How can a small protein cover a patch of oily side chains while also accommodating the charges and exposed backbone around it? That is the problem posed by this site on a DUF2087 domain-containing protein from Actinomyces, the target of a 68-residue helical minibinder. All effects on binding are estimated from computed structures, and none has been tested by experiment.

Target sequence: MDHDSPAHVDACRRFFRDGRLRDLPRRHGARGPVLDLVAASVLDEGEHVDERRLTERLAGVVDDPVLMRRLLVDSGRVHRTADGTDCWLGQVPPEASPTTGTAHP

Starting binder: MLSEEEKELLRIVDEAVKEYLEIEKKNGGSEEEFLSFLARLMQKFRRYPRRYRRSILKRMFKVIRENQ

Predicted structure:
């Protein structure tokens, strides 16, 4: 007797094909975990590489390595010198913190 | 040939994902929660060489595709 895939697992197949990330979730909250997975697969803790090397590694995991590199840097998951000679992992961002009673608009 | 260490890491990943998905069948789940689980699982392997972490990522993508 066949079982249906859970719907949320089926939805993830939109992003992952052929062992590669093909697309990104459009919802902001779902992008963070994907960025974390990609960052963890392409750089070791404490490792420094130049931007070309990082882009080559990203090309092995994602379809659009230049976009992904920009997203990783913009989100703080990867630090980069202004001239691109050095890239390394940032601190693992905390999971989204709830905004409750002590933080005010 | 896969090392004993790499084989054990992939087995741990397979089992963790399967167990997580069984829990989700009972409690409900979401795309974001599943992806967050995978990211946290990957962080447990942060001290292993990058080639193992790439294998783990590809296994996670494969389990997603093959999990039915």
């Amino acid at each position: 007797m066949d079982h249906d895939s859970p719907a949320h697992v089926d939805a993830c197949r939109r992003f992952f094909r052929d062992g590669r990330l093909r697309d990104l979730p459009r919802r902001h909250g779902a992008r963070g975990p994907v960025l974390d997975l990609v960052a963890a697969s392409v750089l070791d803790e404490g490792e420094h590489v130049d931007e070309r090397r990082l882009t080559e590694r990203l090309a092995g995991v994602v379809d659009d390595p230049v976009l992904m590199r920009r997203l990783l840097v913009d989100s703080g998951r990867v630090h980069r010198t202004a001239d691109g000679t050095d890239c390394w992992l940032g601190q693992v961002p905390p999971e989204a913190s709830p905004t409750t009673g002590t933080a005010h608009p | 040939m896969l090392s004993e260490e790499e084989k054990e890491l992939l087995r741990i990943v397979d089992e963790a994902v399967k167990e997580y998905l069984e829990i989700e069948k009972k409690n409900g789940g979401s795309e974001e929660e599943f992806l967050s689980f995978l990211a946290r699982l990957m962080q447990k392997f942060r001290r292993y060489p990058r080639r193992y972490r790439r294998s783990i990522l590809k296994r996670m993508f494969k389990v997603i595709r093959e999990n039915q």

Mutations are always in the binder. Each candidate is built on and compared with the baseline, the best design so far.

## Candidate 1

What follows from E to A at position 32, R to Y at position 40 and R to H at position 54? Binder E32 rests against target G29 and A30, while the two arginines hardly reach the target.

Result: Predicted affinity falls, and the baseline stays. Binder H54 meets target V61, but A32 keeps only target A30. The lost contact may outweigh the new one, though no mutation is tested alone.

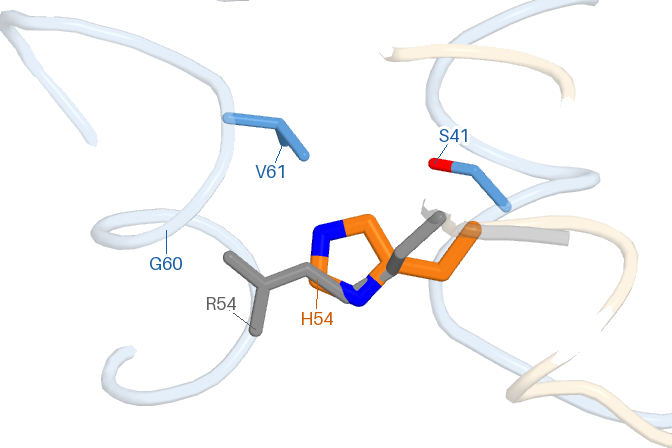
R to H at position 54 near target S41, G60 and V61, with the old side chain gray, the new one orange and target residues blue. In every panel, a dashed line is a polar contact in that particular model; the text counts only contacts that most of the models share.

## Candidate 2

Binder L21 grazes target V9, E32 lies on target G29 and A30, and Q68 skims target H3, S5 and R13. What happens with L to R at position 21, E to N at position 32 and Q to R at position 68?

Result: The modelled interaction gets weaker. The binder shifts, all three new side chains make only marginal contact, and the hydrogen bond to target H8 passes from binder E24 to Y20. Shortening residue 32 may again contribute.

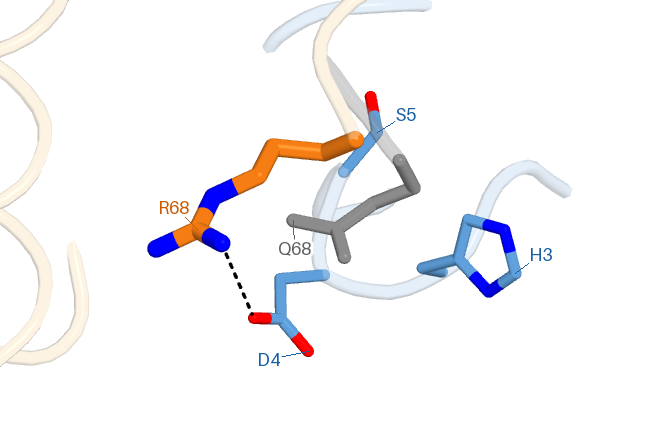
Q to R at position 68 near target H3, D4 and S5.

## Candidate 3

In helix 2, binder L35 sits among target C12, F16, P33 and V34, while loop residues R46 and Q68 are peripheral. How do L to K at position 35, R to N at position 46 and Q to R at position 68 fare?

Result: The combination is predicted to be very damaging, and the binder cannot be placed reliably. A likely cause is the cost of stripping water from a charged lysine in a nonpolar patch.

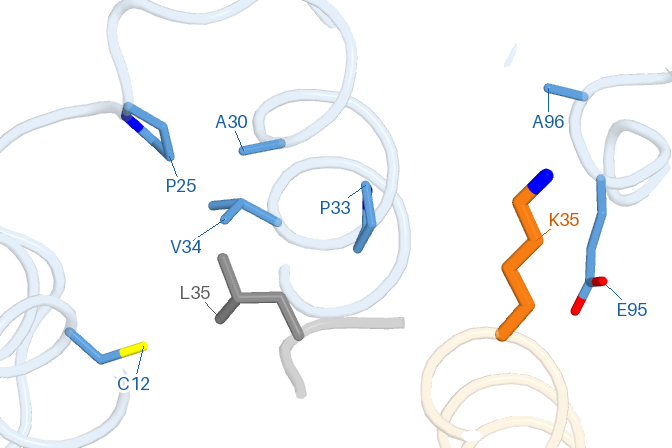
L to K at position 35 with target C12, P33 and V34.

## Candidate 4

What about L to F at position 35, L to I at position 57 and R to E at position 65? Binder L35 occupies that same patch. In helix 3, L57 touches target L37, S41 and V61, and the backbone of R65 hydrogen-bonds to target R13.

Result: Predicted affinity rises, and all three mutations enter the baseline. Binder F35 reaches target F15, F16, L21, P25 and V34, while I57 keeps leucine's partners. E65 adds contact with target R17 and hydrogen bonds to the backbone of target D18 and G19. The broad ring and added bonds plausibly outweigh the nearby negative charge of target D18 and the loss of binder E24's bond to target H8.

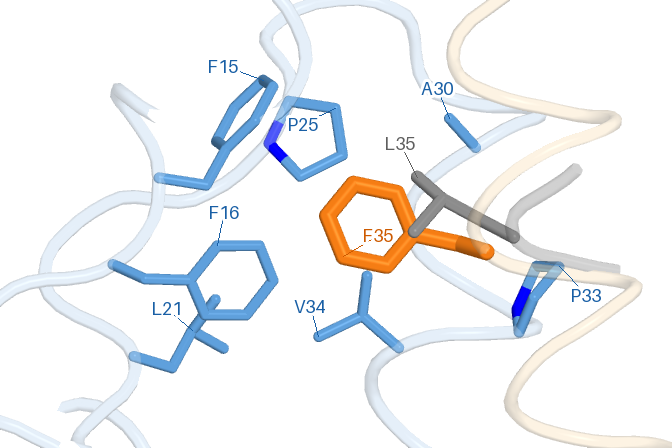
L to F at position 35 amid target F15, F16, L21, P25 and V34.

## Candidate 5

Binder F34 covers target C12 and F16, I57 meets target L37, S41 and V61, and N67 brushes target R13. What comes of F to E at position 34, I to L at position 57 and N to F at position 67?

Result: This is expected to be a much weaker binder, with no dependable placement. Leucine already fitted position 57 in the starting design, so suspicion falls mainly on E34, a charge facing nonpolar surface.

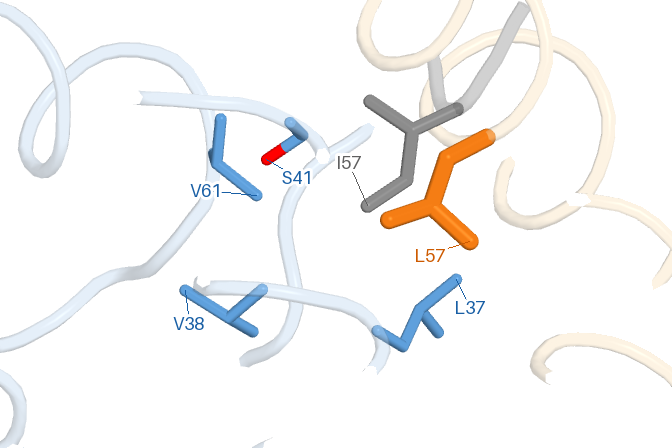
I to L at position 57 beside target L37, V38, S41 and V61.

## Candidate 6

How does the design respond to F to L at position 35, S to P at position 36 and F to L at position 61? Binder F35 fills its patch, S36 grazes target P33, and F61 spans target F16, G19, R20, L21, L37 and V61.

Result: Predicted affinity falls sharply. In a shifted pose, binder L35 touches only target C12 and V34, and L61 only target F16 and G19. P36 meets target P33, but proline may distort helix 2, compounding the loss of two rings.

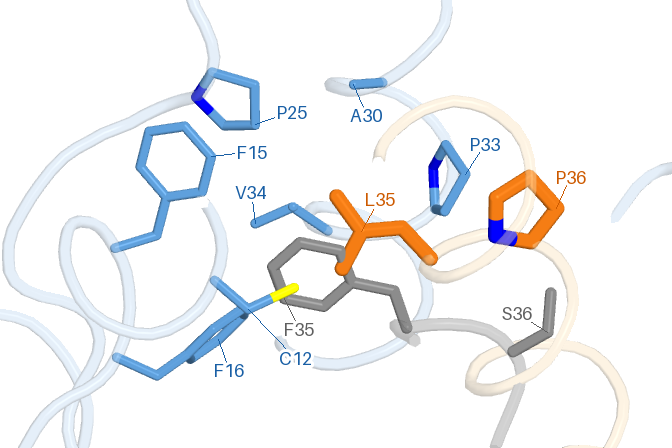
F to L at position 35 and S to P at position 36 near target C12, F16, P33 and V34.

## Candidate 7

Binder R53 forms a salt bridge with target D44 and hydrogen-bonds to the backbone of target A40 and L43, while F35 contacts five nonpolar residues. What is the effect of F to M at position 35 and R to K at position 53?

Result: The modelled interaction gets far weaker. The binder moves, and M35 reaches just target F16, P33 and V34. K53 keeps the backbone bonds but loses the salt bridge, suggesting that shape matters even when charge and oiliness are conserved.

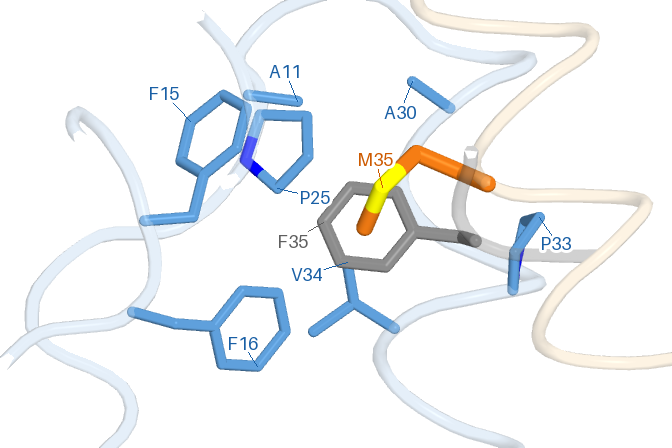
F to M at position 35 with target F15, F16, P33 and V34.

## Candidate 8

What do E to D at position 32, R to F at position 53 and E to D at position 65 bring? Binder E32 touches target G29 and A30, R53 bonds to target A40, L43 and D44, and E65 bonds to target D18 and G19.

Result: These mutations are predicted to be severely damaging. The pose changes, and binder D32 merely skims target P33. F53 lies on target L37 and S41 but cannot replace arginine's polar bonds. D65 trades its hydrogen bonds for a salt bridge with target R13, apparently too little compensation.

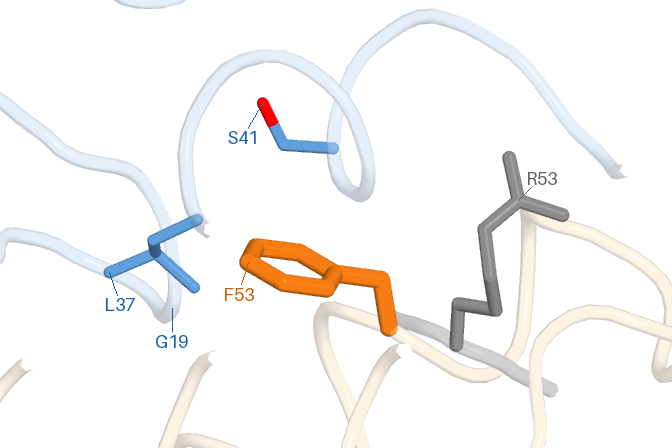
R to F at position 53 near target L37 and S41.

## Candidate 9

Binder G29, in a loop, hardly reaches target H8, F35 lies in the patch around target F16, and A39 touches target P33. Where do G to N at position 29, F to V at position 35 and A to L at position 39 lead?

Result: Predicted affinity falls steeply, and no trustworthy arrangement emerges. Valine may underfill the patch and leucine may crowd target P33, but there are no reliable contacts to confirm either idea.

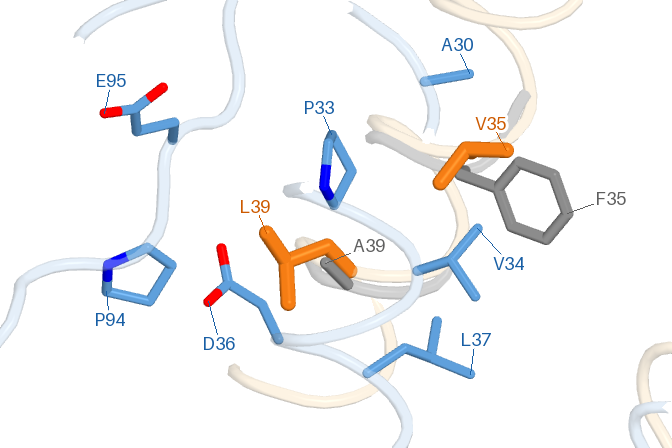
F to V at position 35 and A to L at position 39 near target P33, V34 and L37.

## Candidate 10

Binder K58 hydrogen-bonds to the backbone of target G60, and N67 in the tail brushes target R13. What happens with K to R at position 58 and N to F at position 67?

Result: The modelled interaction gets stronger, and both mutations are carried forward. Binder R58 keeps the bond despite the nearby positive charge of target R20. F67 settles against target V9, its backbone bonding to target R13, and binder E24 regains target H8. The gain may come from securing this edge of the interface.

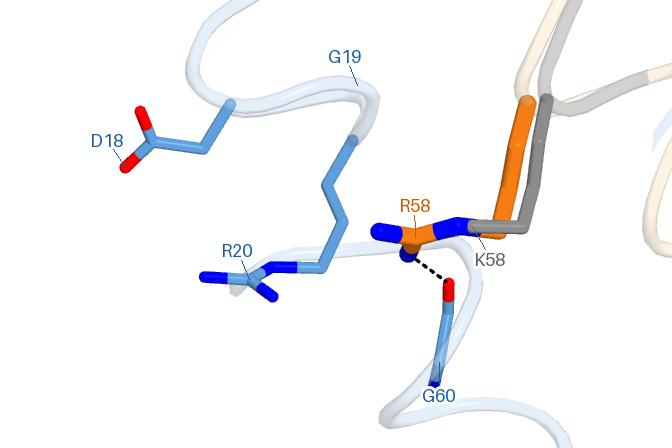
K to R at position 58 beside target R20 and G60.

## Candidate 11

How do L to F at position 21, K to E at position 26 and I to F at position 57 compare? In helix 1, binder L21 grazes target V9 and K26 has no steady partner, while I57 touches target L37, S41 and V61.

Result: A weaker binder is expected. Binder F21 gains target V9 and C12, E26 stays unengaged, and F57 keeps isoleucine's partners. However, binder F61 loses target L37 and V61, perhaps displaced by the neighboring ring.

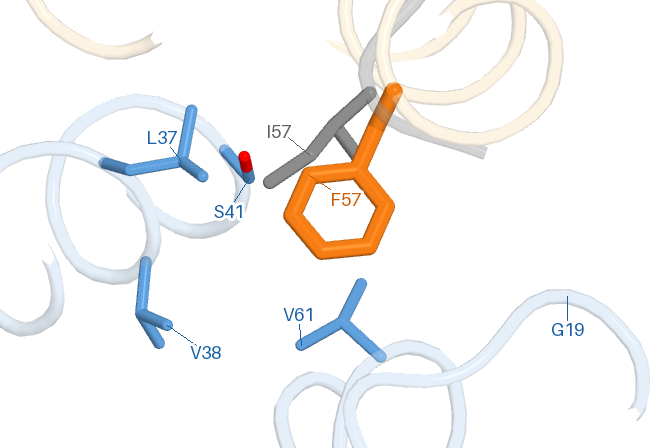
I to F at position 57 with target L37, S41 and V61.

## Candidate 12

Binder L38 and M42 both lean on target L37, while E65 engages the target loop from F16 to G19. What follows from L to F at position 38, M to Y at position 42 and E to K at position 65?

Result: There is a large fall in predicted affinity. Binder Y42 adds target A40 and S41, but F38 nearly loses target L37, and K65 only brushes target R13. Giving up the loop's backbone bonds is a plausible cost.

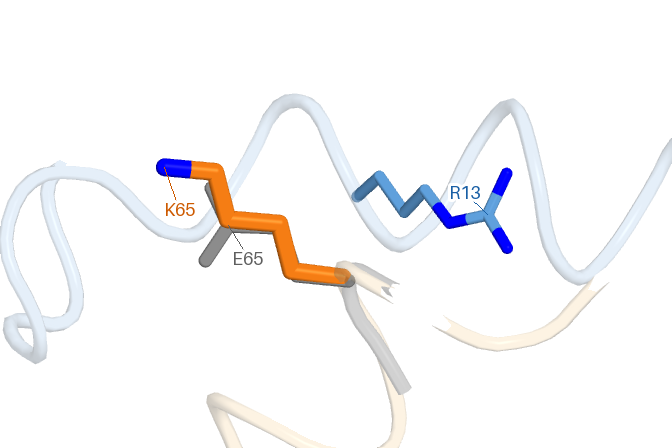
E to K at position 65 near target R13.

## Candidate 13

What about E to L at position 32, R to S at position 50 and F to E at position 61? Binder E32 meets target G29 and A30, R50 lies along target V42, L43 and R57, and F61 bridges the target loop to L37 and V61.

Result: The modelled interaction gets much weaker. Binder L32 moves to target P33, and S50 offers only a backbone bond to target D44. E61 bonds to the backbone of target D18 and G19 but abandons target L21, L37 and V61, probably a poor trade.

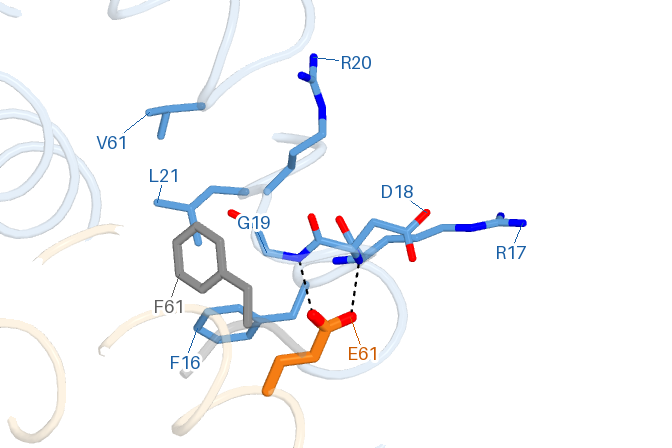
F to E at position 61 with target F16, R17, D18, G19 and V61.

## Candidate 14

Binder E32 covers target G29 and A30, and F35 contacts target F15, F16, L21, P25 and V34. What do E to K at position 32 and F to L at position 35 do?

Result: The pair is predicted to be damaging. Binder K32 retains only target G29, and L35 touches target F16, P33 and V34, again suggesting that leucine covers too little. Candidate 6 lost more, so its other mutations probably added harm.

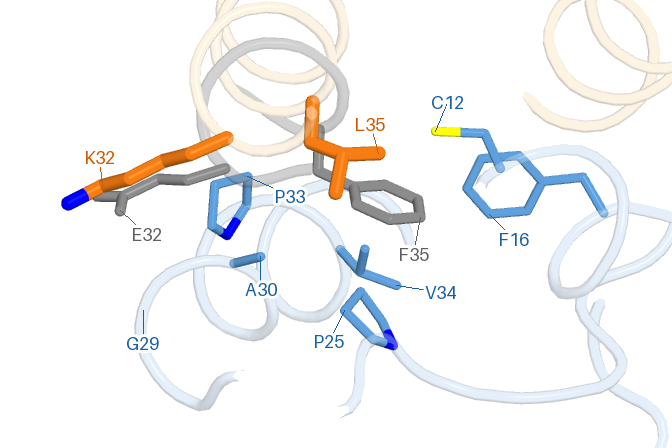
F to L at position 35 and E to K at position 32 near target F16, G29, P33 and V34.

## Candidate 15

What comes of S to T at position 36, K to A at position 62 and I to V at position 64? Binder S36 skims target P33, K62 grazes target G19, and I64 rests on target R13 and F16.

Result: This is expected to be a stronger binder, and it becomes the baseline. Binder T36 still skims target P33, A62 has no steady partner, and V64 keeps only target F16. These contacts do not explain the gain.

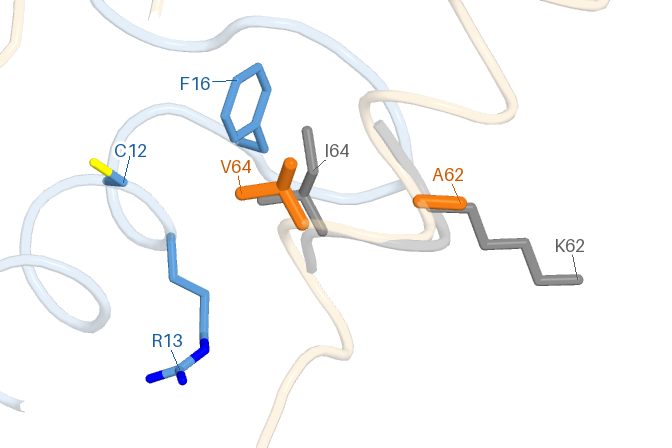
I to V at position 64 and K to A at position 62 with target C12, R13 and F16.

## Candidate 16

Binder R53 bonds to target A40, L43 and D44, whereas Q68 scarcely reaches target R13. How do R to A at position 53 and Q to M at position 68 fare?

Result: Predicted affinity falls drastically, leaving the binder's placement uncertain. Alanine can make none of arginine's side-chain bonds, so position 53 is the likelier cause.

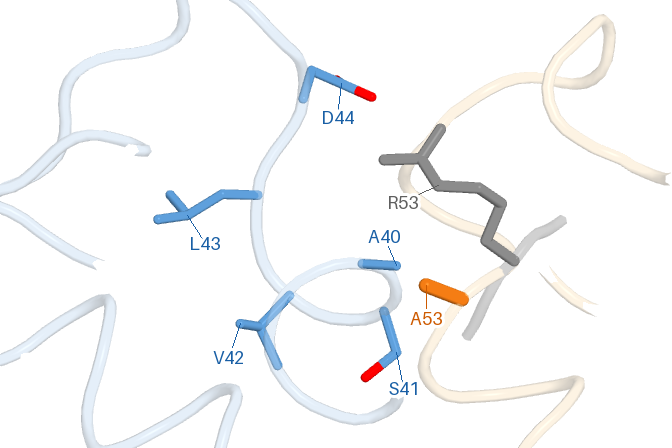
R to A at position 53 beside target A40, L43 and D44.

## Candidate 17

What is the effect of R to K at position 58 and F to N at position 61? Binder R58 bonds to the backbone of target G60, and F61 spans target F16, G19, R20, L21, L37 and V61.

Result: A far weaker binder is expected. Binder K58 just brushes target G19, and N61 retains only target F16 and G19. Since lysine served at position 58 in earlier baselines, the missing ring probably matters more.

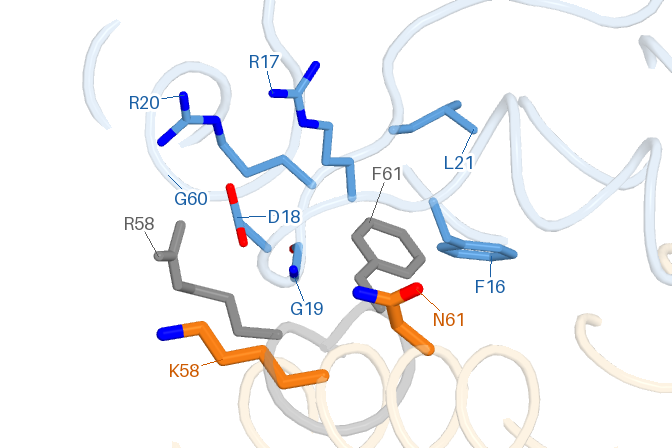
F to N at position 61 and R to K at position 58 near target F16, G19, L21 and G60.

## What the predictions favor

The best design is candidate 15, which also carries the mutations of candidates 4 and 10 and is predicted to bind far more strongly than the starting binder.

Final binder: MLSEEEKELLRIVDEAVKEYLEIEKKNGGSEEEFFTFLARLMQKFRRYPRRYRRSIIRRMFAVVEEFQ

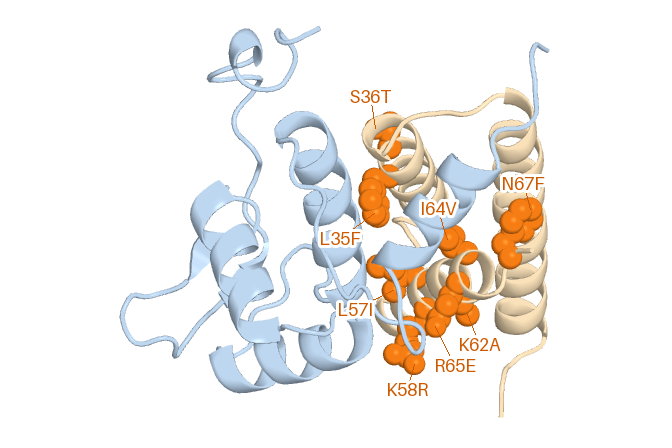
The final complex, with the target pale blue, the binder pale orange and side chains that differ from the start as orange spheres.

Because mutations came in groups, individual preferences are inferences. The predictions favor an aromatic center, with binder F34, F35 and F61 around target F16, flanked by moderately sized nonpolar L38, M42 and I57 against target L37.

At the rim, they favor polar side chains long enough to reach target backbone: arginine at binder position 53, which also pairs with target D44, glutamate at 65 and a basic residue at 58. Glutamate at 32 and phenylalanine at 67 appear to extend the contact surface.

They disfavor charged or smaller residues in place of the central rings, replacement of binder R53, and extra bulk at positions 38, 39 or 57. A new contact seems of little value when it costs the binder these central ones.